# Reading an antibody interface with a fungal A/B barrel protein

The target was a stress-response A/B barrel domain-containing protein from Pezizomycotina: MSKIYRVTLFKLPKEEDINGVLPKYAALKDEAKKDGKPYILSASASRIHQDPRNQGFTVCATTSFASLDDMRYYDNEDEAHGAIKTYLKQRVEGPPLMVYMDKE

The starting binder was an antibody Fv: VH: QLQLQESGPGLVKPSETLTLTCTVSGGKISLDIYYWVWIRQPPGKGLEWIGHIGELDFTIYNPSLKSRVTVSVDTSKNQFSLKLNSVAATDTALYYCARSDLLEHAGAIDIWGQGTLVTVSS VL: QSALTQPASVSGSPGQSITISCTGTSSDVGNLNFVSWYQQHPGKAPELMIYKVSSRPSGVSDRFSGSKSGNTASLTISGLQAEDEADYYCSSYTIDRKYVFGGGTKLTVL

Predicted starting complex, target first:
């Protein structure tokens, strides 16, 4: 089974909102549970350097999972991810860009 | 099995606001991998996408309706809603709520409500 | 009309194959693979028949197939049956996250 690598880009125009979200992603691997156990293989977020090609994106979050089923749980059930989504509401400027892919 | 049911007035006067609610049963509204969609069909005519709500409560609307339309979600009631301001006779249509499945069906609309007829008349 | 062009009607006899076309632009059909097809019987809600150009959802007969060439998507129904008589709509999910429908095609089974 292929691991799933996921990249999500956010438009957070305020510096304070960037500073608020980075530690939430840093804690995500330890805080997210499936059946009481950690399941996220890696999670982090980083500030994007300013470049006119960025199209307004300011934060890059990377996550990885052992399977697509774990990513479905991450999206639909995970309370730690749910808290990040609650934080991001009303702070992001436009929809995020999300991609995911197999990683051999 | 997830089901969608439209509710709201069948008759609305010109210049007033149309408000419709879609109640979701057999499952919860999730905004991450689904869009929650409004579509209408004027009598004897084709389907027209109105708009939808998705991740982080972002909404996207048909440009022809954008100035008059609002879609919202209330997850505590497991409902999403349509408001269409300043209605005219041309807004008379069968209104559907629906779900788009981004992950399993590549954004196709896989679940439809039964539709509710709204007539705009004085 | 919609941004996607379909013939207003097509007809066929039981057992034959028919094809319904759906023509758009490079930005909605040509460069993307998010074309879907819906069947609508009179008085009923539409039903998803094909997604992602050529994929069938669970429960849809393999008599229904989809394809695309250039800016034109096609729905083919083989072994035509009386219950296939319905309106058929194509749709695309565009790169700016909008939906566009075709004008619809009335299929008559003779």
């Amino acid at each position: 089974m292929s691991k799933i690598y996921r990249v999500t880009l956010f438009k957070l125009p305020k510096e304070e909102d960037i500073n608020g979200v980075l530690p939430k992603y840093a804690a995500l691997k330890d805080e997210a549970k499936k059946d009481g156990k950690p399941y996220i293989l890696s999670a982090s977020a980083s500030r994007i350097h300013q470049d006119p090609r960025n199209q307004g994106f300011t934060v890059c979050a990377t996550t990885s999972f052992a399977s697509l089923d774990d990513m479905r749980y991450y999206d639909n059930e995970d309370e730690a991810h749910g808290a990040i989504k609650t934080y991001l509401k009303q702070r992001v400027e436009g929809p995020p860009l999300m991609v995911y892919m197999d990683k051999e | 099995q997830l089901q969608l049911q439209e509710s709201g007035p069948g008759l609305v006067k010109p210049s007033e606001t149309l408000t419709l609610t879609c109640t979701v049963s057999g499952g919860k509204i999730s905004l991450d991998i689904y869009y929650w969609v409004w579509i209408r069909q004027p009598p004897g005519k084709g389907l027209e996408w109105i708009g939808h709500i998705g991740e982080l409560d972002f909404t996207i609307y048909n440009p022809s309706l954008k100035s008059r339309v609002t879609v919202s979600v209330d997850t505590s009631k497991n409902q999403f809603s349509l408001k269409l301001n300043s209605v005219a006779a041309t807004d008379t249509a069968l209104y559907y709520c629906a779900r788009s499945d981004l992950l399993e069906h590549a954004g196709a609309i896989d679940i439809w409500g039964q539709g509710t007829l709204v007539t705009v008349s004085s | 009309q919609s941004a996607l062009t379909q013939p207003a009607s097509v007809s066929g006899s039981p057992g034959q194959s028919i094809t319904i076309s759906c023509t758009g632009t490079s930005s909605d059909v040509g460069n993307l693979n998010f074309v879907s097809w819906y069947q609508q019987h009179p008085g009923k809600a539409p039903e998803l028949m094909i997604y992602k150009v050529s994929s069938r959802p669970s429960g849809v007969s393999d008599r229904f197939s989809g394809s695309k060439s250039g800016n034109t998507a096609s729905l083919t129904i083989s072994g035509l049956q009386a219950e296939d008589e319905a309106d058929y709509y194509c749709s695309s999910y565009t790169i700016d996250r909008k939906y566009v429908f075709g004008g619809g095609t009335k299929l008559t089974v003779l």

The site combined helical residues of the target (R72, D75, N76, K85, L88), a loop running from K89 to P96, and Y100 on a strand. Numbering is sequential along each chain, and binder residues are marked VH or VL. All structures and outcomes here were computed, not measured.

## The edges of the site

Trial 1 made VH D57Y + VL R97K. VH D57 had formed a salt bridge with target K89, while VL R97 lay against target P95 and hydrogen-bonded to the P96 backbone. Of the two designs, the predicted better binder was the starting one, by far. The variant could not be placed reliably on the target, so its contacts offered no explanation.

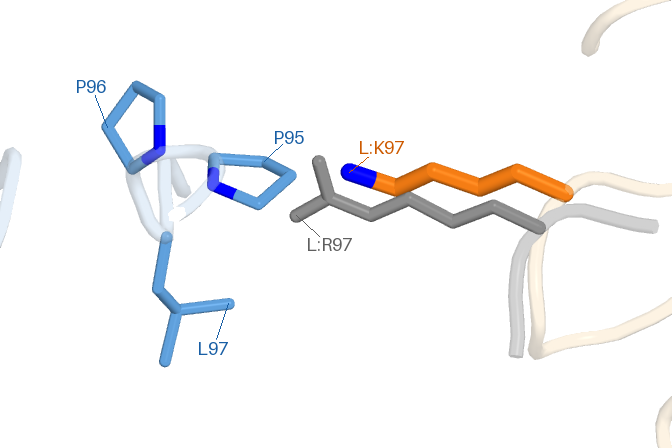
VL R97K beside target P95, P96 and L97, with the old side chain gray, the new one orange and target residues blue. These views use one predicted model apiece and draw its polar contacts as dashes; a bond that most other predictions lack is treated as absent in the text.

Trial 2 tried VH D57E + VH L103V, lengthening the partner of target K89 and shortening a leucine that rested on target R72 and Y100. The pair likely made a looser binder than the running best. Again no trustworthy pose emerged. Both substitutions preserved side-chain character, so length may matter at one or both positions.

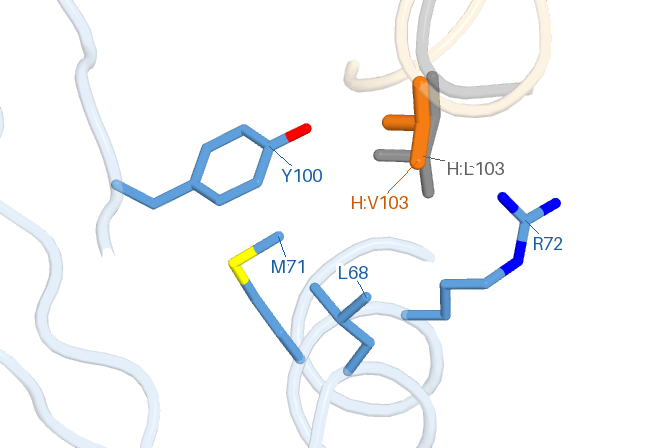
VH L103V near target L68, M71, R72 and Y100.

Trial 3 made VH L31G + VL V35L, at positions with no stable target contact. Predicted binding went up, and the variant became the running best. Neither new residue engaged the target either. An effect on loop shape is possible, but the contacts did not explain the gain.

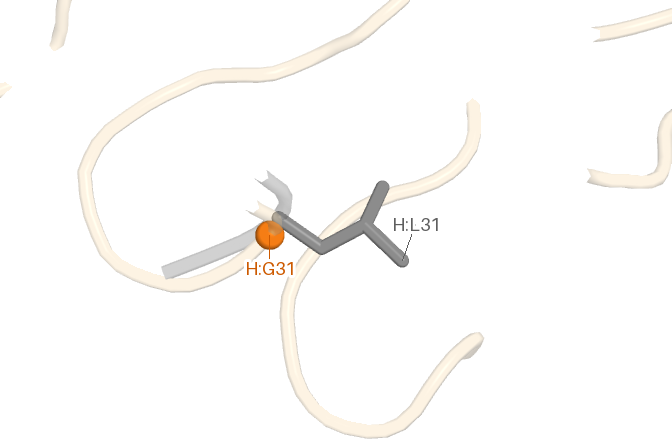
VH L31G, with no target residue close enough to draw.

## The target helices and the adjoining loop

Trial 4 combined VH S30H + VH D32Q + VH D57Y. The serine had hydrogen-bonded to target N76, and the aspartates had paired with target K85 and K89, respectively. The running best was predicted to bind better than this variant. VH H30 only grazed target N76, while VH Q32 and Y57 still touched their lysines but offered no countercharge. Losing these polar interactions probably hurt, though their shares could not be separated.

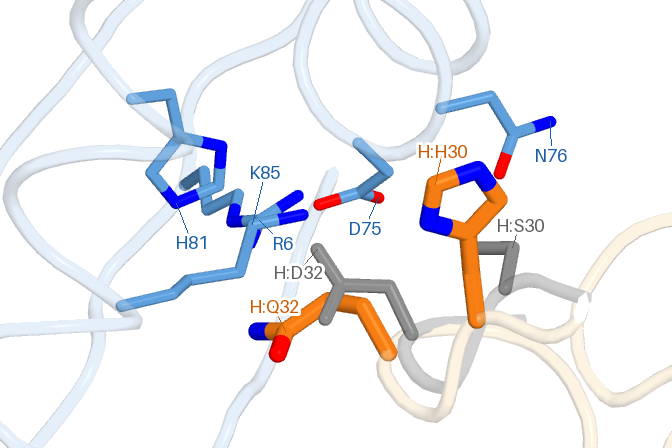
VH D32Q and VH S30H near target D75, N76 and K85.

Trial 5 swapped isomers with VH I33L + VH L56I. VH I33 had leaned on target D75 and N76, and VH L56 had nestled among target K85, L88, V92 and P96. The result was likely a looser binder. VH L33 additionally reached target R72, while VH I56 gained K89 but left K85 and V92. Isoleucine branches closer to the backbone than leucine, which may suit that patch less well.

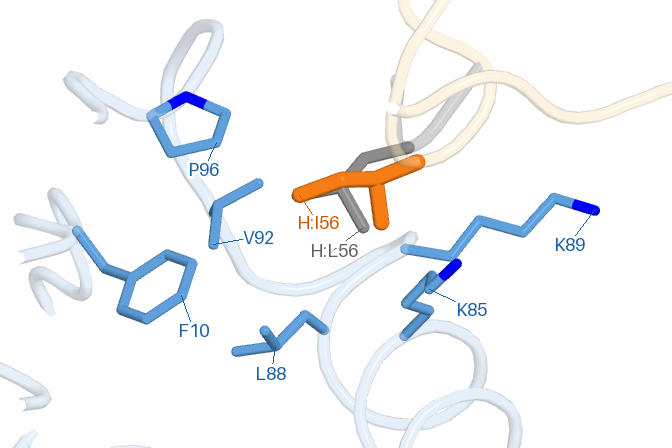
VH L56I among target K85, L88, K89, V92 and P96.

Trial 6 made VH Y34W + VH F58Y + VL R97Q. VH Y34 had skimmed target R72 and N76, VH F58 had covered target V92, G94 and P95, and VL R97 had bonded to the target P96 backbone. Modelled binding went down. VH W34 only brushed target N76, VH Y58 lost V92, and VL Q97 lost the hydrogen bond, barely reaching P95. A weaker hold on the target loop is a plausible cause.

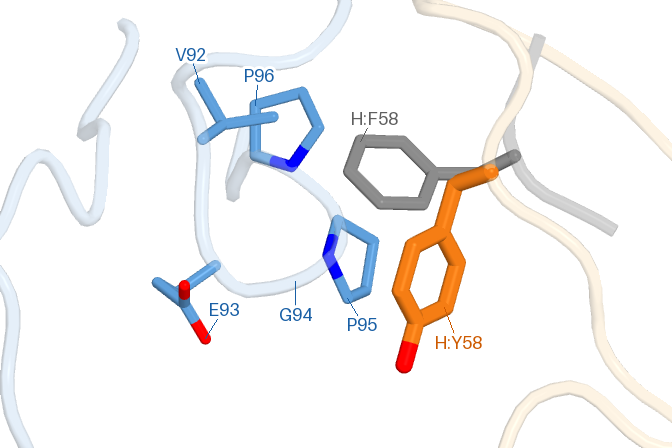
VH F58Y against the target loop from V92 to P96.

Trial 7 introduced VH I33N + VH E104D. The isoleucine had sat against target D75 and N76, and the glutamate had lain along target R72 in a salt bridge. Here the predicted better binder was the variant, which became the running best. VH N33 stayed against target D75 and added a hydrogen bond to N76, while VH D104 kept the bridge. An amide plausibly suits that polar surface better than a hydrocarbon, although the shorter acid may also have helped.

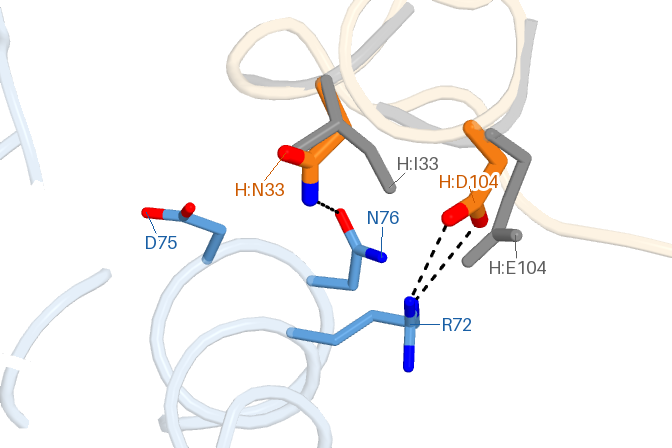
VH I33N and VH E104D with target R72, D75 and N76.

## Around the target prolines and R72

Trial 8 made VH F58K + VH D104T, replacing the ring over target V92, G94 and P95 and the acid paired with target R72. This likely made a much looser binder. VH K58 hydrogen-bonded to the target K89 backbone and kept G94 and P95 but lost V92, while VH T104 scarcely reached R72. The new bond apparently could not make up for the missing ring and salt bridge.

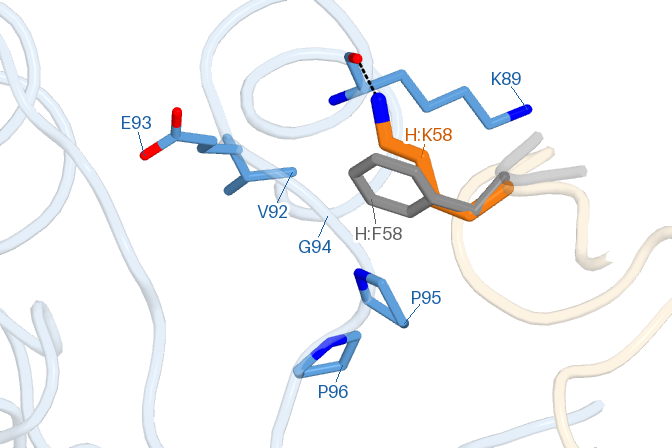
VH F58K near target K89, V92, G94 and P95.

Trial 9 reversed charges with VH E55R + VL R97E. Both original residues had contacted target P96, the arginine through a hydrogen bond to its backbone. Predicted binding fell. VH R55 still touched target P96 but sat near the positive R6, VL E97 had no lasting contact, and VH D32 stopped packing against target K85. Repulsion and the lost hydrogen bond could each have contributed.

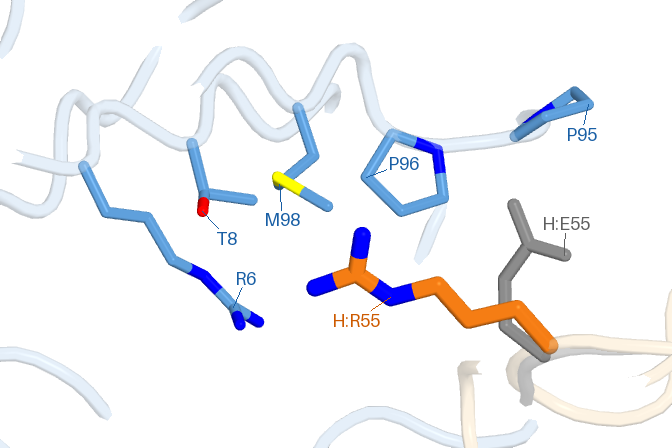
VH E55R near target R6, P95 and P96.

Trial 10 combined VH S30D + VH L56I + VH L103I. By then the serine only brushed target N76, while VH L56 contacted target K85, L88 and P96, and VH L103 rested on target R72 and Y100. The running best was the better binder by a wide predicted margin. VH D30 made only glancing contacts, VH I56 again traded target K85 for K89, and VH I103 shifted to target L68 and M71. Side-chain shape seemed to matter, since both replacements for leucine were just as hydrophobic.

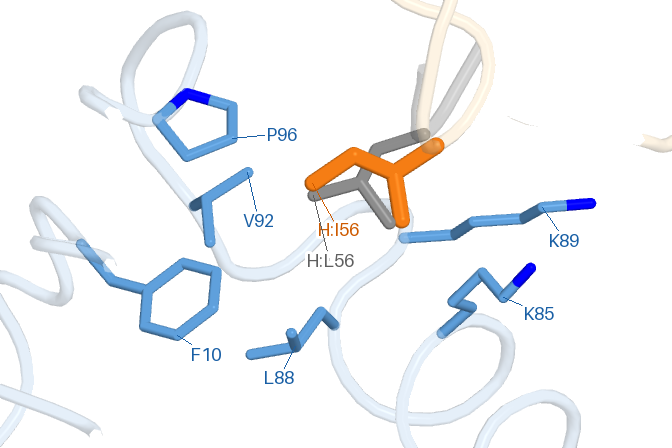
VH L56I beside target K85, L88, K89 and P96.

## Facing target D75, K85 and K89

Trial 11 made VH D32I + VL R97Y. VH D32 had bridged to target K85 while sitting close to the like-charged D75, and VL R97 had held target P95 and P96. The pair likely loosened binding. VH I32 touched target D75 and K85 without a polar bond, and VL Y97 only grazed P96. Any relief from repulsion was apparently outweighed by the lost bonds.

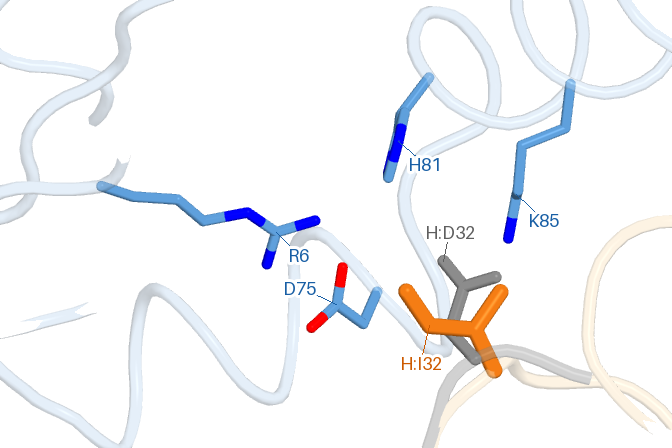
VH D32I near target D75, H81 and K85.

Trial 12 made VH D32S + VH I60F + VH H105Y, changing that same aspartate and two residues without persistent target contacts. Computed binding rose, giving a new running best. VH S32 hydrogen-bonded to target K85 and made a backbone-to-backbone bond with D75. VH F60 reached target P95, VH Y105 made no stable contact, and VH E55 eased away from target P96. Serine may have removed the repulsion while keeping a polar link, which glutamine and isoleucine had not managed, but its effect was not isolated.

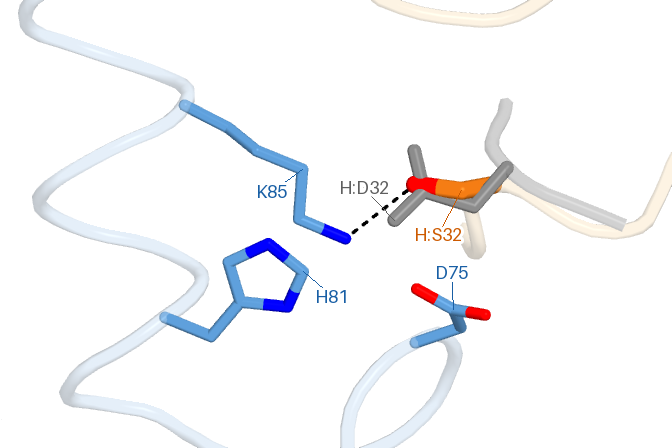
VH D32S near target D75, H81 and K85.

Trial 13 tried VH N33I + VL N31D + VL S55N. The VH asparagine now rested only on target D75, and neither VL residue engaged the target. The prediction favored the running best over the variant. VH I33 touched target D75 and N76, and the VL positions remained out of contact. This agreed with a polar preference at VH 33, though no lost contact explained the drop.

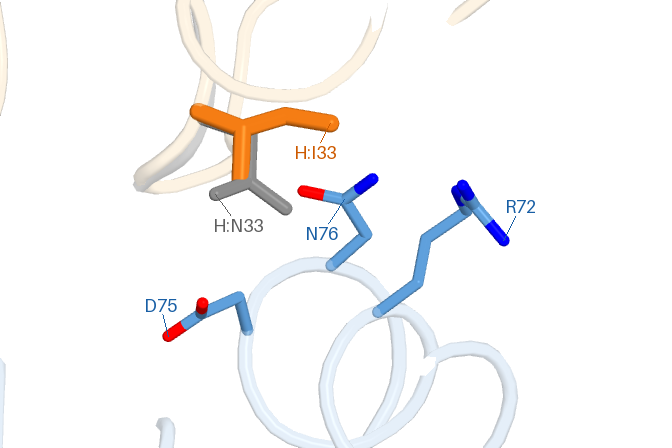
VH N33I with target R72, D75 and N76.

Trial 14 introduced VH E55W + VH L56W. The glutamate had only skimmed target P96, while the leucine sat against target K85, L88 and P96. The variant was likely a looser binder. VH W55 reached target K85, T86 and K89, with a backbone hydrogen bond to the last, and VH W56 added F10, K89 and V92. However, VH S32 traded its hydrogen bond with target K85 for one with D75 and lost its packing there, and VH F60 left P95. The bulky rings seemed to gain contacts at their neighbors' expense.

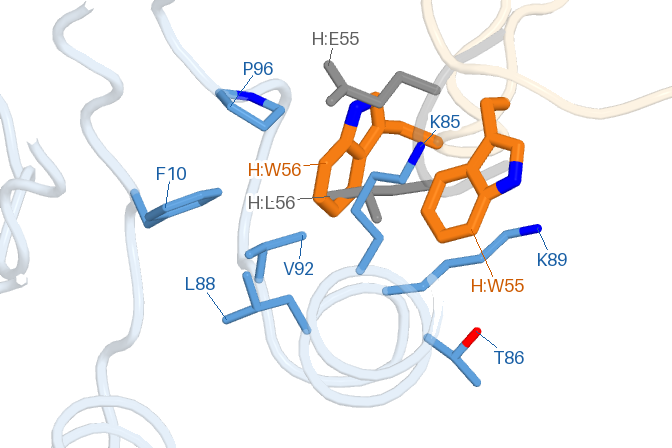
VH L56W and VH E55W among target F10, K85, T86, L88, K89, V92 and P96.

Trial 15 made VH D57G + VH Y105H. The aspartate had formed a salt bridge with target K89, whereas the tyrosine had no regular target partner. Predicted binding went down. Neither new residue held the target, although VH E55 settled back against target P96. The missing bridge is the simplest explanation, but an indirect effect of VH 105 remains possible.

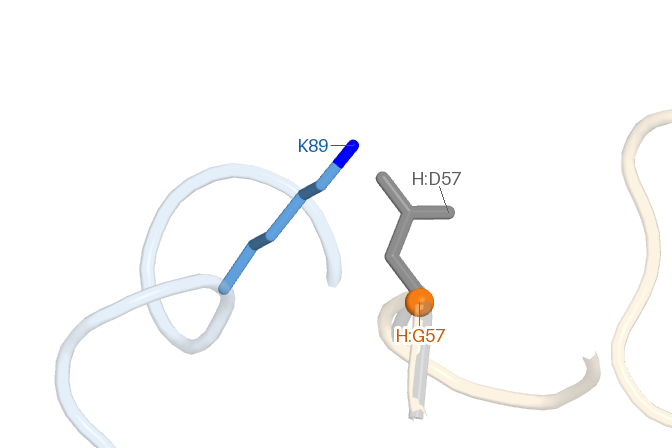
VH D57G beside target K89.

## The interface as a whole

The overall best came from trial 12 and was predicted to bind far better than the start. It carried VH L31G + VH D32S + VH I33N + VH I60F + VH E104D + VH H105Y + VL V35L.

Its sequence: VH: QLQLQESGPGLVKPSETLTLTCTVSGGKISGSNYYWVWIRQPPGKGLEWIGHIGELDFTFYNPSLKSRVTVSVDTSKNQFSLKLNSVAATDTALYYCARSDLLDYAGAIDIWGQGTLVTVSS VL: QSALTQPASVSGSPGQSITISCTGTSSDVGNLNFLSWYQQHPGKAPELMIYKVSSRPSGVSDRFSGSKSGNTASLTISGLQAEDEADYYCSSYTIDRKYVFGGGTKLTVL

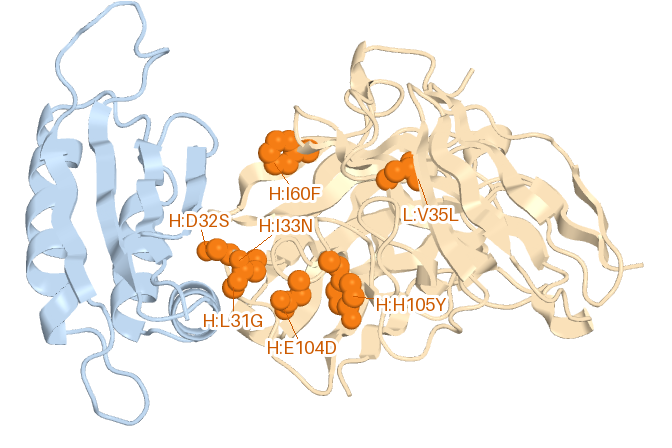
The final complex, with the target pale blue, the binder pale orange and side chains that differ from the start as orange spheres.

Because substitutions always came in groups, the preferences at single positions are inferences. Facing target D75, N76 and K85, the predictions favor small, neutral polar residues, serine at VH 32 and asparagine at VH 33, with VH Y34 hydrogen-bonding to target N76. They favor aspartates at VH 57 and VH 104 to pair with target K89 and R72.

For packing, they favor leucine at VH 56 against target K85, L88 and P96, and at VH 103 against target L68, R72 and Y100. Along the target loop they favor phenylalanines at VH 58 and VH 60, with VL R97 bonding to the target P96 backbone. The changes to avoid, on these predictions, are removing either salt bridge, replacing VL R97, putting beta-branched residues in place of those leucines, making VH 58 more polar, placing a positive charge near target R6, and crowding VH 55 and VH 56 with tryptophans.